User: The target is CysO-cysteine peptidase: MTTATSAQHRIRITRAVRERLEQEARAAAPFECCGFLAGRGDLIHALYPLRNVAERPTVEYFADVREVLAAFRTMRARGEELLGIYHSHPTSAAFPSVTDIERAYYPEAVYFIISLQPALDLRAYRIISGKVEAVAVEIVEGA

The starting nanobody, numbered sequentially along its chain, is: QVQLQESGGGLVQAGGSLRLSCAASGNEFDNRPIGWYRQAPGKEREFVAAINRNGNTAYADSVKGRFTISRDNAKNTVYLQMNSLKPEDTAVYYCASSGGTYWGQGTQVTVSS

Predicted complex (target, then binder):
Amino acid sequence: MTTATSAQHRIRITRAVRERLEQEARAAAPFECCGFLAGRGDLIHALYPLRNVAERPTVEYFADVREVLAAFRTMRARGEELLGIYHSHPTSAAFPSVTDIERAYYPEAVYFIISLQPALDLRAYRIISGKVEAVAVEIVEGA
Amino acid sequence: QVQLQESGGGLVQAGGSLRLSCAASGNEFDNRPIGWYRQAPGKEREFVAAINRNGNTAYADSVKGRFTISRDNAKNTVYLQMNSLKPEDTAVYYCASSGGTYWGQGTQVTVSS
């Protein structure tokens, strides 16, 4: 008997969060924004923006540790799970850089990248042991 | 409410220097980038430079090495030092916040040959 493991090849995100992602990316340009995406099961319904304190914030991100800890406390209080980690590429494609791959420390999370050029493009990936696998993003209407 | 007020524009000879200022007010700017865009007659607005609250900077390729953006957090003012000016730098320069969401009125910079 073969039990198919339901590896998430798809993740759902509410339209409200998708719109908020775009707003965050545009507001931070030309610098990268970053943050957490939270929800339950395979549905993302909350966005936690985090301050990018990287040395080169036009081409990398590094979230402020105090805000990371505060976001985790809030997720716990709301019964939410960390489902995704996002950042923006204001001037490059929605594909993880070498640095993004090297710093993918949360293998259970889906990495979302939103690119602003040449047009808005939102992509999602799993990054496990340096290997990048695309994840389909389904936008759903929230309840 | 976001208010941006540019100053420091004018006429300058090629090779000269000019310093633009942008005074920013309102509660929304503490964590958002402020920068400069420019628009020459008959052309699209283009990005020039931006600085975030932490002092990190970004520049368009056409101005790197010649322009320097800086920020005085105590005065909530952003400066653009423009050196080695060229006639192609002639434009209306706009101060902008949140990646171009809010705009000032603009200040004319004219570089004569």

Advisor: Every structure and effect on binding discussed here is computed, not measured.

User: What happens if the nanobody changes alanine 50 to tyrosine and threonine 57 to arginine?

Advisor: In CDR2, Ala50 rests against target Pro30, while Thr57 grazes target Phe31 and Thr58. The variant is predicted to bind more weakly and cannot be placed reliably. Tyrosine may crowd Pro30, though either substitution could be responsible.

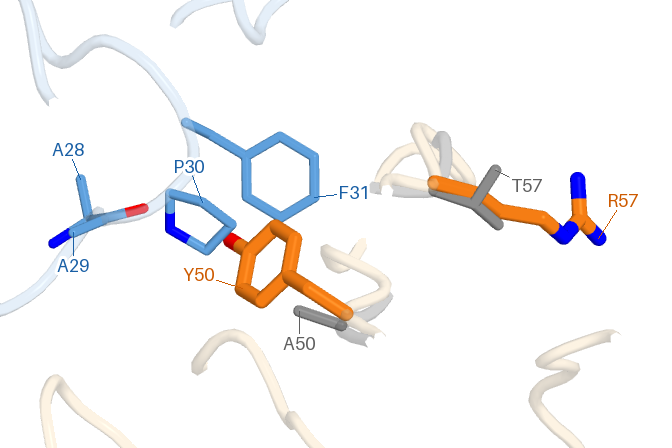
Alanine 50 to tyrosine and threonine 57 to arginine are overlaid on the earlier pose, with old side chains gray, new ones orange and target residues, including Pro30 and Phe31, blue. These views use one predicted model apiece and draw its polar contacts as dashes; the description keeps to bonds found in a majority of the models.

User: What about proline 33 to alanine with asparagine 56 to aspartate?

Advisor: Pro33 in CDR1 touches target Ala28 and Phe31, and Asn56 in CDR2 touches target Pro57. Predicted affinity is much higher, making this the current lead. The nanobody shifts: Ala33 keeps Phe31 and forms a backbone-to-backbone hydrogen bond with target Ala27, while Asp56 makes a salt bridge with target Arg51. Binder Ala50 gains Phe31 and Asn54 gains Arg51, though framework Phe47 loses Pro30. Closer backbone approach and charge pairing may both contribute.

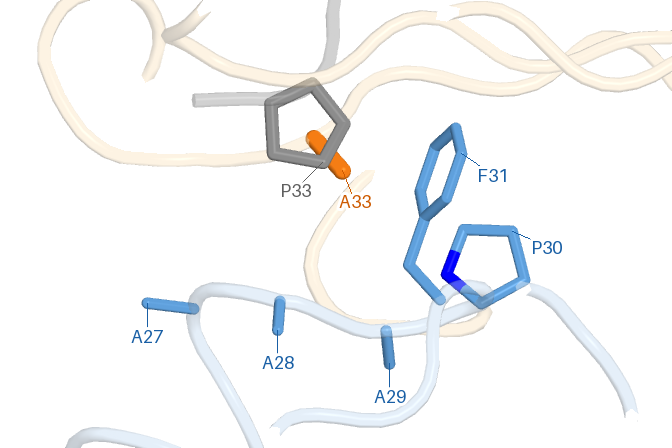
Proline 33 to alanine is shown beside target Ala27, Ala28 and Phe31.

User: From there, asparagine 52 to histidine and aspartate 56 to glutamate?

Advisor: Binder Asn52, in CDR2, lies against target Phe31, and Asp56 pairs with target Arg51. The predicted effect is strongly negative, with no dependable placement. Glutamate keeps the charge, so its extra length or histidine's bulk may be the problem.

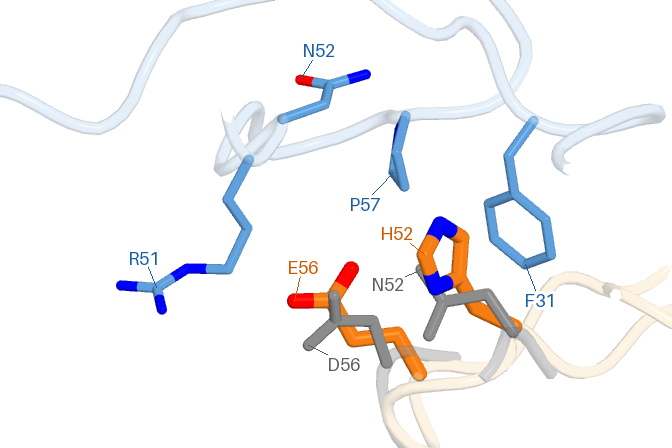
Asparagine 52 to histidine and aspartate 56 to glutamate appear with target Phe31 and Arg51.

User: And glycine 99 to serine alone?

Advisor: Gly99 in CDR3 brushes target Ala29 and Pro30. The substitution is computed to be highly unfavorable. Serine only skims target Ala29, Pro90, Leu116 and Gln117, which does not explain the loss. The loop may need a backbone shape that glycine adopts more easily.

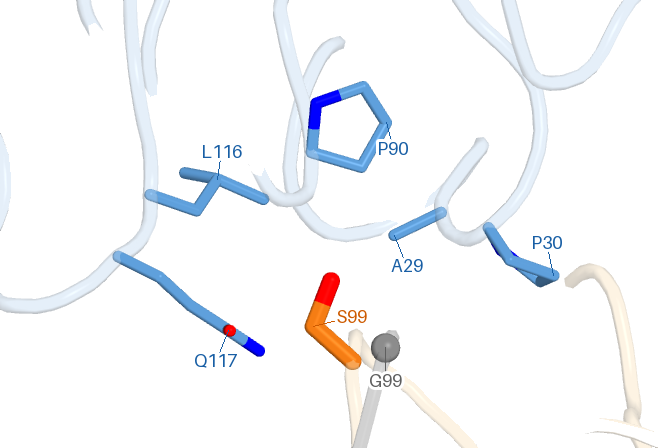
Glycine 99 to serine is drawn with target Ala29, Pro90, Leu116 and Gln117.

User: How about arginine 53 to tyrosine with glycine 99 to tryptophan?

Advisor: Arg53 in CDR2 has no consistent partner, and Gly99 sits lightly by target Ala29 and Pro30. This pair is predicted to weaken binding greatly, and its position is uncertain. Losing glycine could suffice, judging by the serine variant.

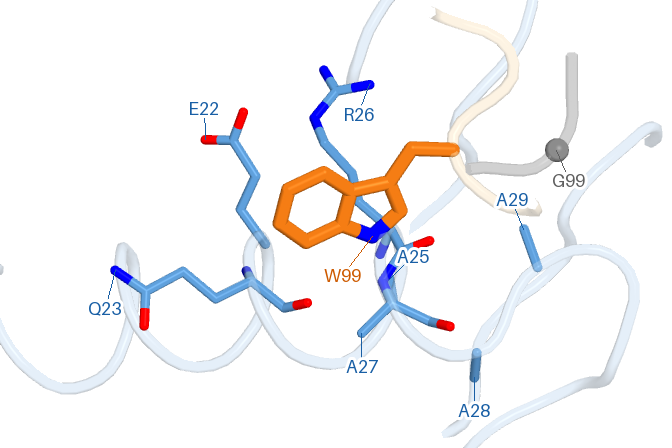
Glycine 99 to tryptophan is overlaid on the earlier pose near target Arg26, Ala27 and Ala29.

User: What do arginine 32 to proline and asparagine 54 to aspartate do?

Advisor: Arg32 in CDR1 just reaches target Ala27, and Asn54 in CDR2 leans on target Arg51. Predicted affinity is far lower. Pro32 still grazes Ala27, but Asp54 holds no lasting contact, so an acid near arginine does not guarantee a salt bridge. Proline may also constrain CDR1.

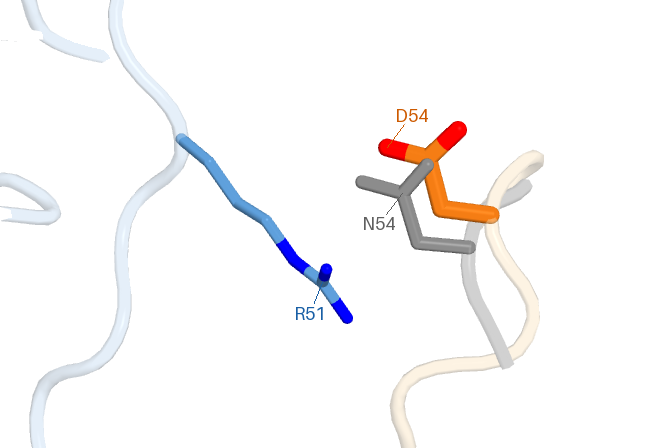
Asparagine 54 to aspartate is shown with target Arg51.

User: Suppose the only substitution is aspartate 56 to leucine?

Advisor: Asp56 supplies the salt bridge to target Arg51. The predicted effect is negative. Leucine settles against target Phe31 and Pro57 instead, and this hydrophobic contact apparently cannot repay the lost charge pair.

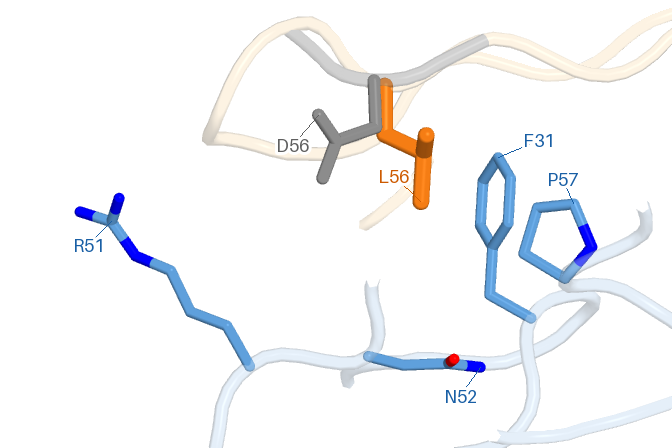
Aspartate 56 to leucine appears among target Phe31, Arg51 and Pro57.

User: And aspartate 56 to asparagine with serine 98 to phenylalanine?

Advisor: Asp56 pairs with target Arg51, while Ser98 in CDR3 skims target Arg26 and Ala29. The variant is predicted to bind much more weakly, and no clear arrangement emerges. Removing the charge and adding a large ring could each hurt.

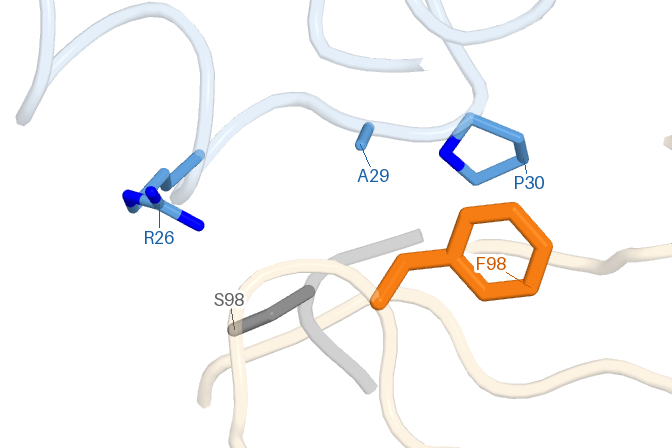
Serine 98 to phenylalanine is drawn beside target Arg26, Ala29 and Pro30.

User: What about isoleucine 51 to leucine plus glycine 99 to tyrosine?

Advisor: Ile51 in CDR2 brushes target Phe31, as Gly99 does target Ala29 and Pro30. The combination is computed to be very unfavorable and cannot be positioned with confidence. Glycine's loss is again a suspect, although leucine's share is unknown.

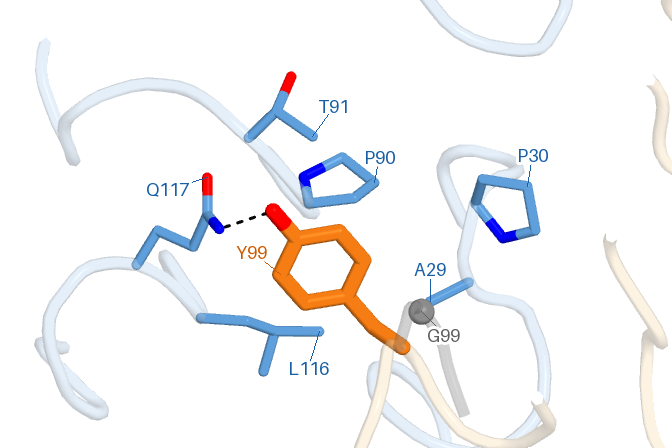
Glycine 99 to tyrosine is shown near target Ala29, Pro90 and Gln117.

User: How do asparagine 52 to glutamine and asparagine 54 to phenylalanine fare?

Advisor: These binder asparagines touch target Phe31 and Arg51, respectively. Predicted affinity is much lower. Both replacements keep those partners, and binder Ala33 even gains target Ala28, so the contacts leave this result unexplained.

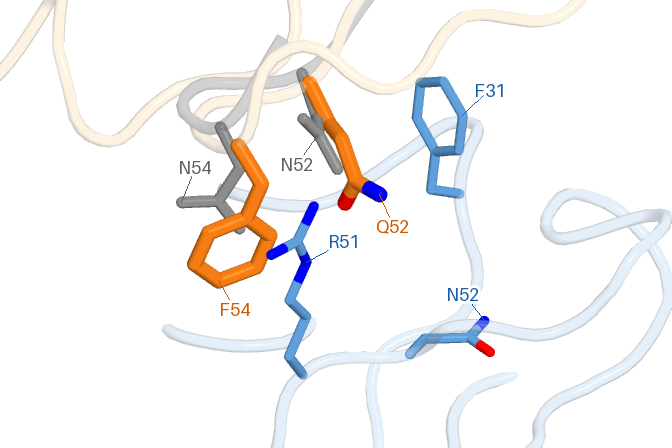
Asparagine 52 to glutamine and asparagine 54 to phenylalanine appear with target Phe31 and Arg51.

User: And asparagine 52 to phenylalanine with arginine 53 to isoleucine?

Advisor: Binder Asn52 meets target Phe31, while Arg53 lacks a regular partner. The predicted effect is sharply negative, leaving the placement unresolved. Histidine, glutamine and phenylalanine all exceed asparagine in size, suggesting limited room at 52, though each comes with another substitution.

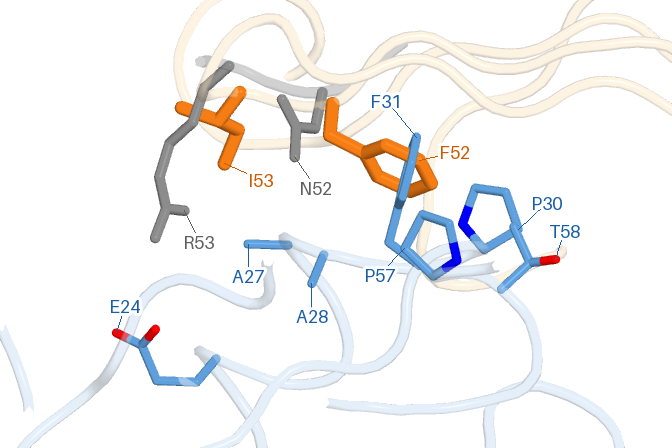
Asparagine 52 to phenylalanine and arginine 53 to isoleucine are overlaid on the earlier pose near target Glu24 and Phe31.

User: What does serine 98 to aspartate do?

Advisor: Ser98 lightly touches target Arg26 and Ala29. This variant is predicted to bind more tightly and becomes the current lead. Asp98 only grazes Arg26, but binder Thr101 now hydrogen bonds to that arginine, and Ala33 gains target Ala28. The negative charge may help align CDR3 beside Arg26.

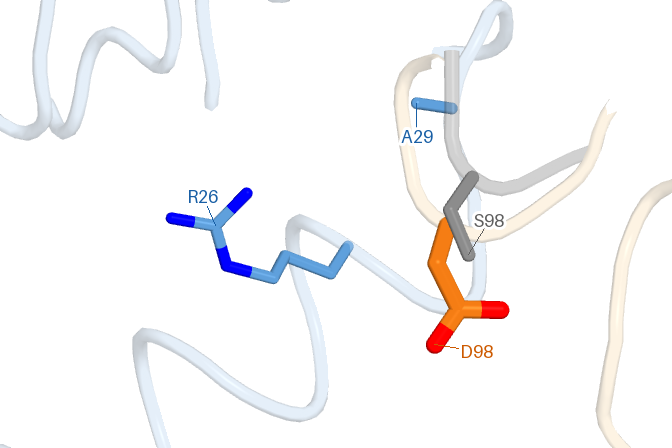
Serine 98 to aspartate is shown with target Arg26 and Ala29.

User: Then aspartate 98 to tryptophan?

Advisor: Asp98 sits at the edge of target Arg26. The substitution is predicted to weaken binding considerably, with no trustworthy pose. As with phenylalanine, a bulky ring seems ill suited to a spot that accepts small polar residues.

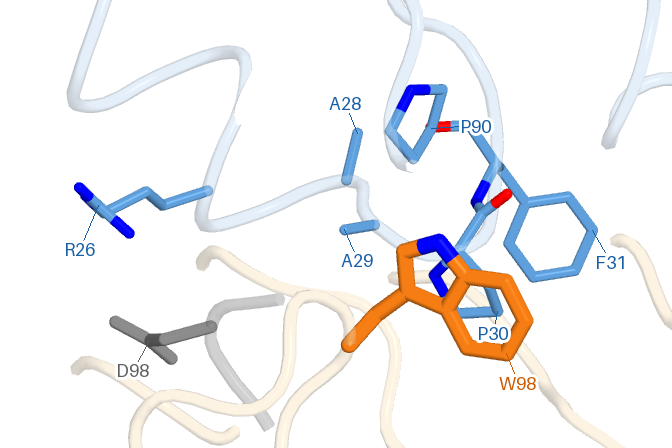
Aspartate 98 to tryptophan is overlaid on the earlier pose near target Arg26, Ala29 and Pro30.

User: What about arginine 53 to lysine with glycine 99 to tyrosine?

Advisor: In the current lead, Arg53 forms a salt bridge with target Glu24, and Gly99 skims target Arg26, Ala29, Leu116 and Gln117. The pair is computed to be strongly unfavorable. Tyr99 lies against target Ala29, Pro90, Thr91, Leu116 and Gln117, hydrogen bonding to Gln117 and the Pro90 backbone. However, Lys53 loses Glu24 and binder Thr101 loses its bond to Arg26. Those losses, perhaps with loop strain, seem to outweigh the gains.

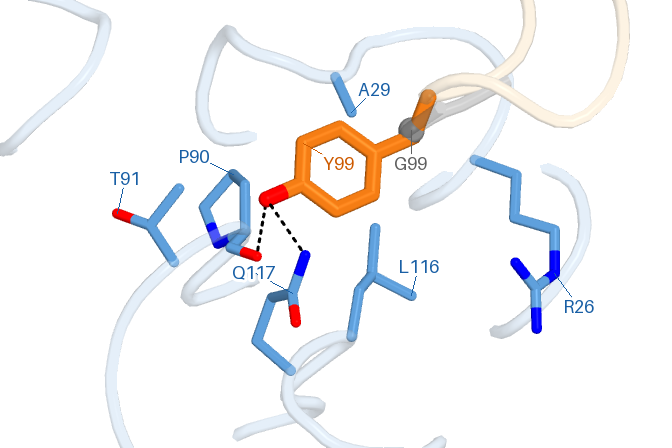
Glycine 99 to tyrosine is drawn with target Arg26, Pro90, Thr91 and Gln117.

User: And aspartate 56 to arginine?

Advisor: Asp56 offsets the positive charge of target Arg51. Predicted affinity is far lower. Arg56 instead hydrogen bonds to the backbone of target Asn52 and Ala54. Replacing the salt bridge with neighboring like charges probably accounts for the drop.

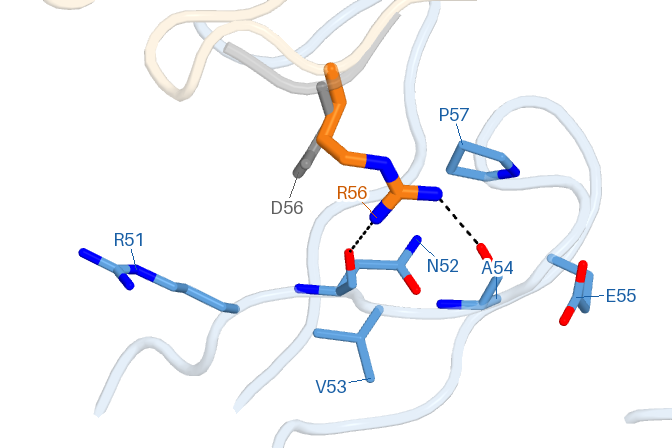
Aspartate 56 to arginine appears beside target Arg51, Asn52 and Ala54.

User: How about asparagine 54 to tyrosine with glycine 100 to tyrosine?

Advisor: Asn54 rests on target Arg51, and Gly100 in CDR3 has no stable contact. The predicted effect is positive, so this becomes the current lead. Tyr54 stays on Arg51, while Tyr100 covers target Ala29, Pro90, Thr91 and Gln117. Reaching this patch while keeping Gly99 plausibly helps, but the two tyrosines' contributions cannot be separated.

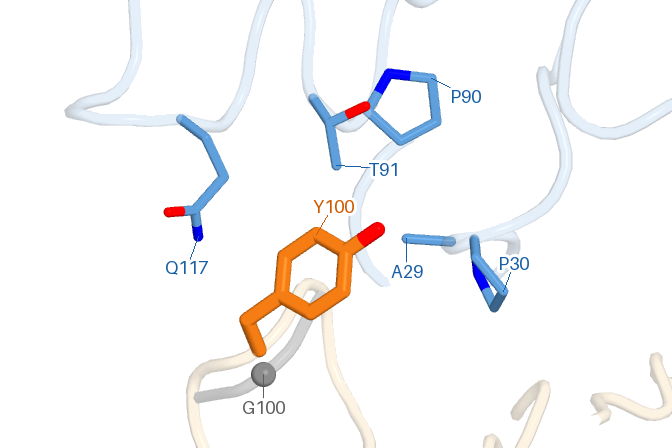
Glycine 100 to tyrosine is shown with target Ala29, Pro90, Thr91 and Gln117.

User: And alanine 33 to tyrosine with aspartate 56 to tyrosine?

Advisor: Ala33 hydrogen bonds to the backbone of target Ala27 and touches Ala28 and Phe31, while Asp56 pairs with target Arg51. The variant is predicted to bind far more weakly and has no reliable placement. It gives up the acid, and a ring at 33 may force the backbones apart.

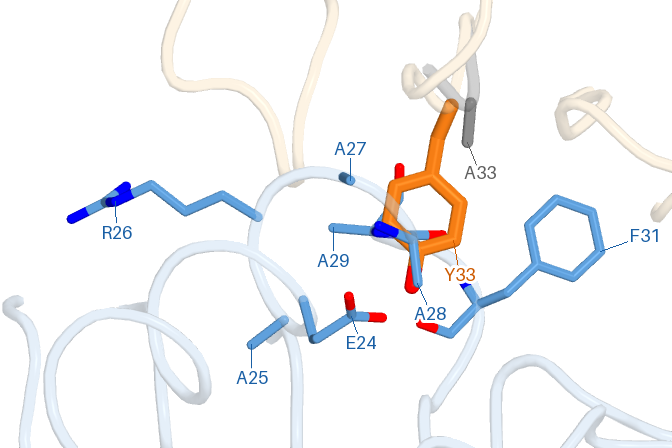
Alanine 33 to tyrosine is overlaid on the earlier pose near target Ala27, Ala28 and Phe31.

User: Which design comes out best?

Advisor: The best carries proline 33 to alanine, asparagine 54 to tyrosine, asparagine 56 to aspartate, serine 98 to aspartate and glycine 100 to tyrosine. Its predicted affinity is much higher than the starting nanobody's, and its interface is modelled confidently.

Its sequence is: QVQLQESGGGLVQAGGSLRLSCAASGNEFDNRAIGWYRQAPGKEREFVAAINRYGDTAYADSVKGRFTISRDNAKNTVYLQMNSLKPEDTAVYYCASDGYTYWGQGTQVTVSS

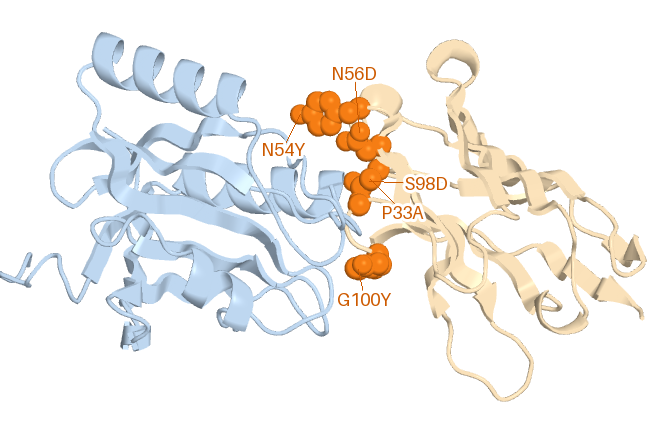
The whole complex shows the target in pale blue, the binder in pale orange and the substituted side chains as orange spheres.

User: What does this target want from a binder?

Advisor: The predictions favor compact side chains around target Ala27 to Phe31: binder Ala33, Ala50, Asn52 and Ala58, with framework Phe47 against Pro30. Nearby they favor complementary charges, with Asp56 facing target Arg51 and Arg53 facing target Glu24, while Tyr54 also rests on Arg51.

In CDR3, they favor a small acid at 98 near target Arg26, which hydrogen bonds with Thr101 and, backbone to backbone, with Gly99. Tyrosine is accommodated at 100, against the target's Pro90 patch.

They disfavor replacing Gly99 or Asp56, and large rings at 98. Extra bulk at 33, 50 or 52 also looks risky, though that evidence comes only from paired substitutions.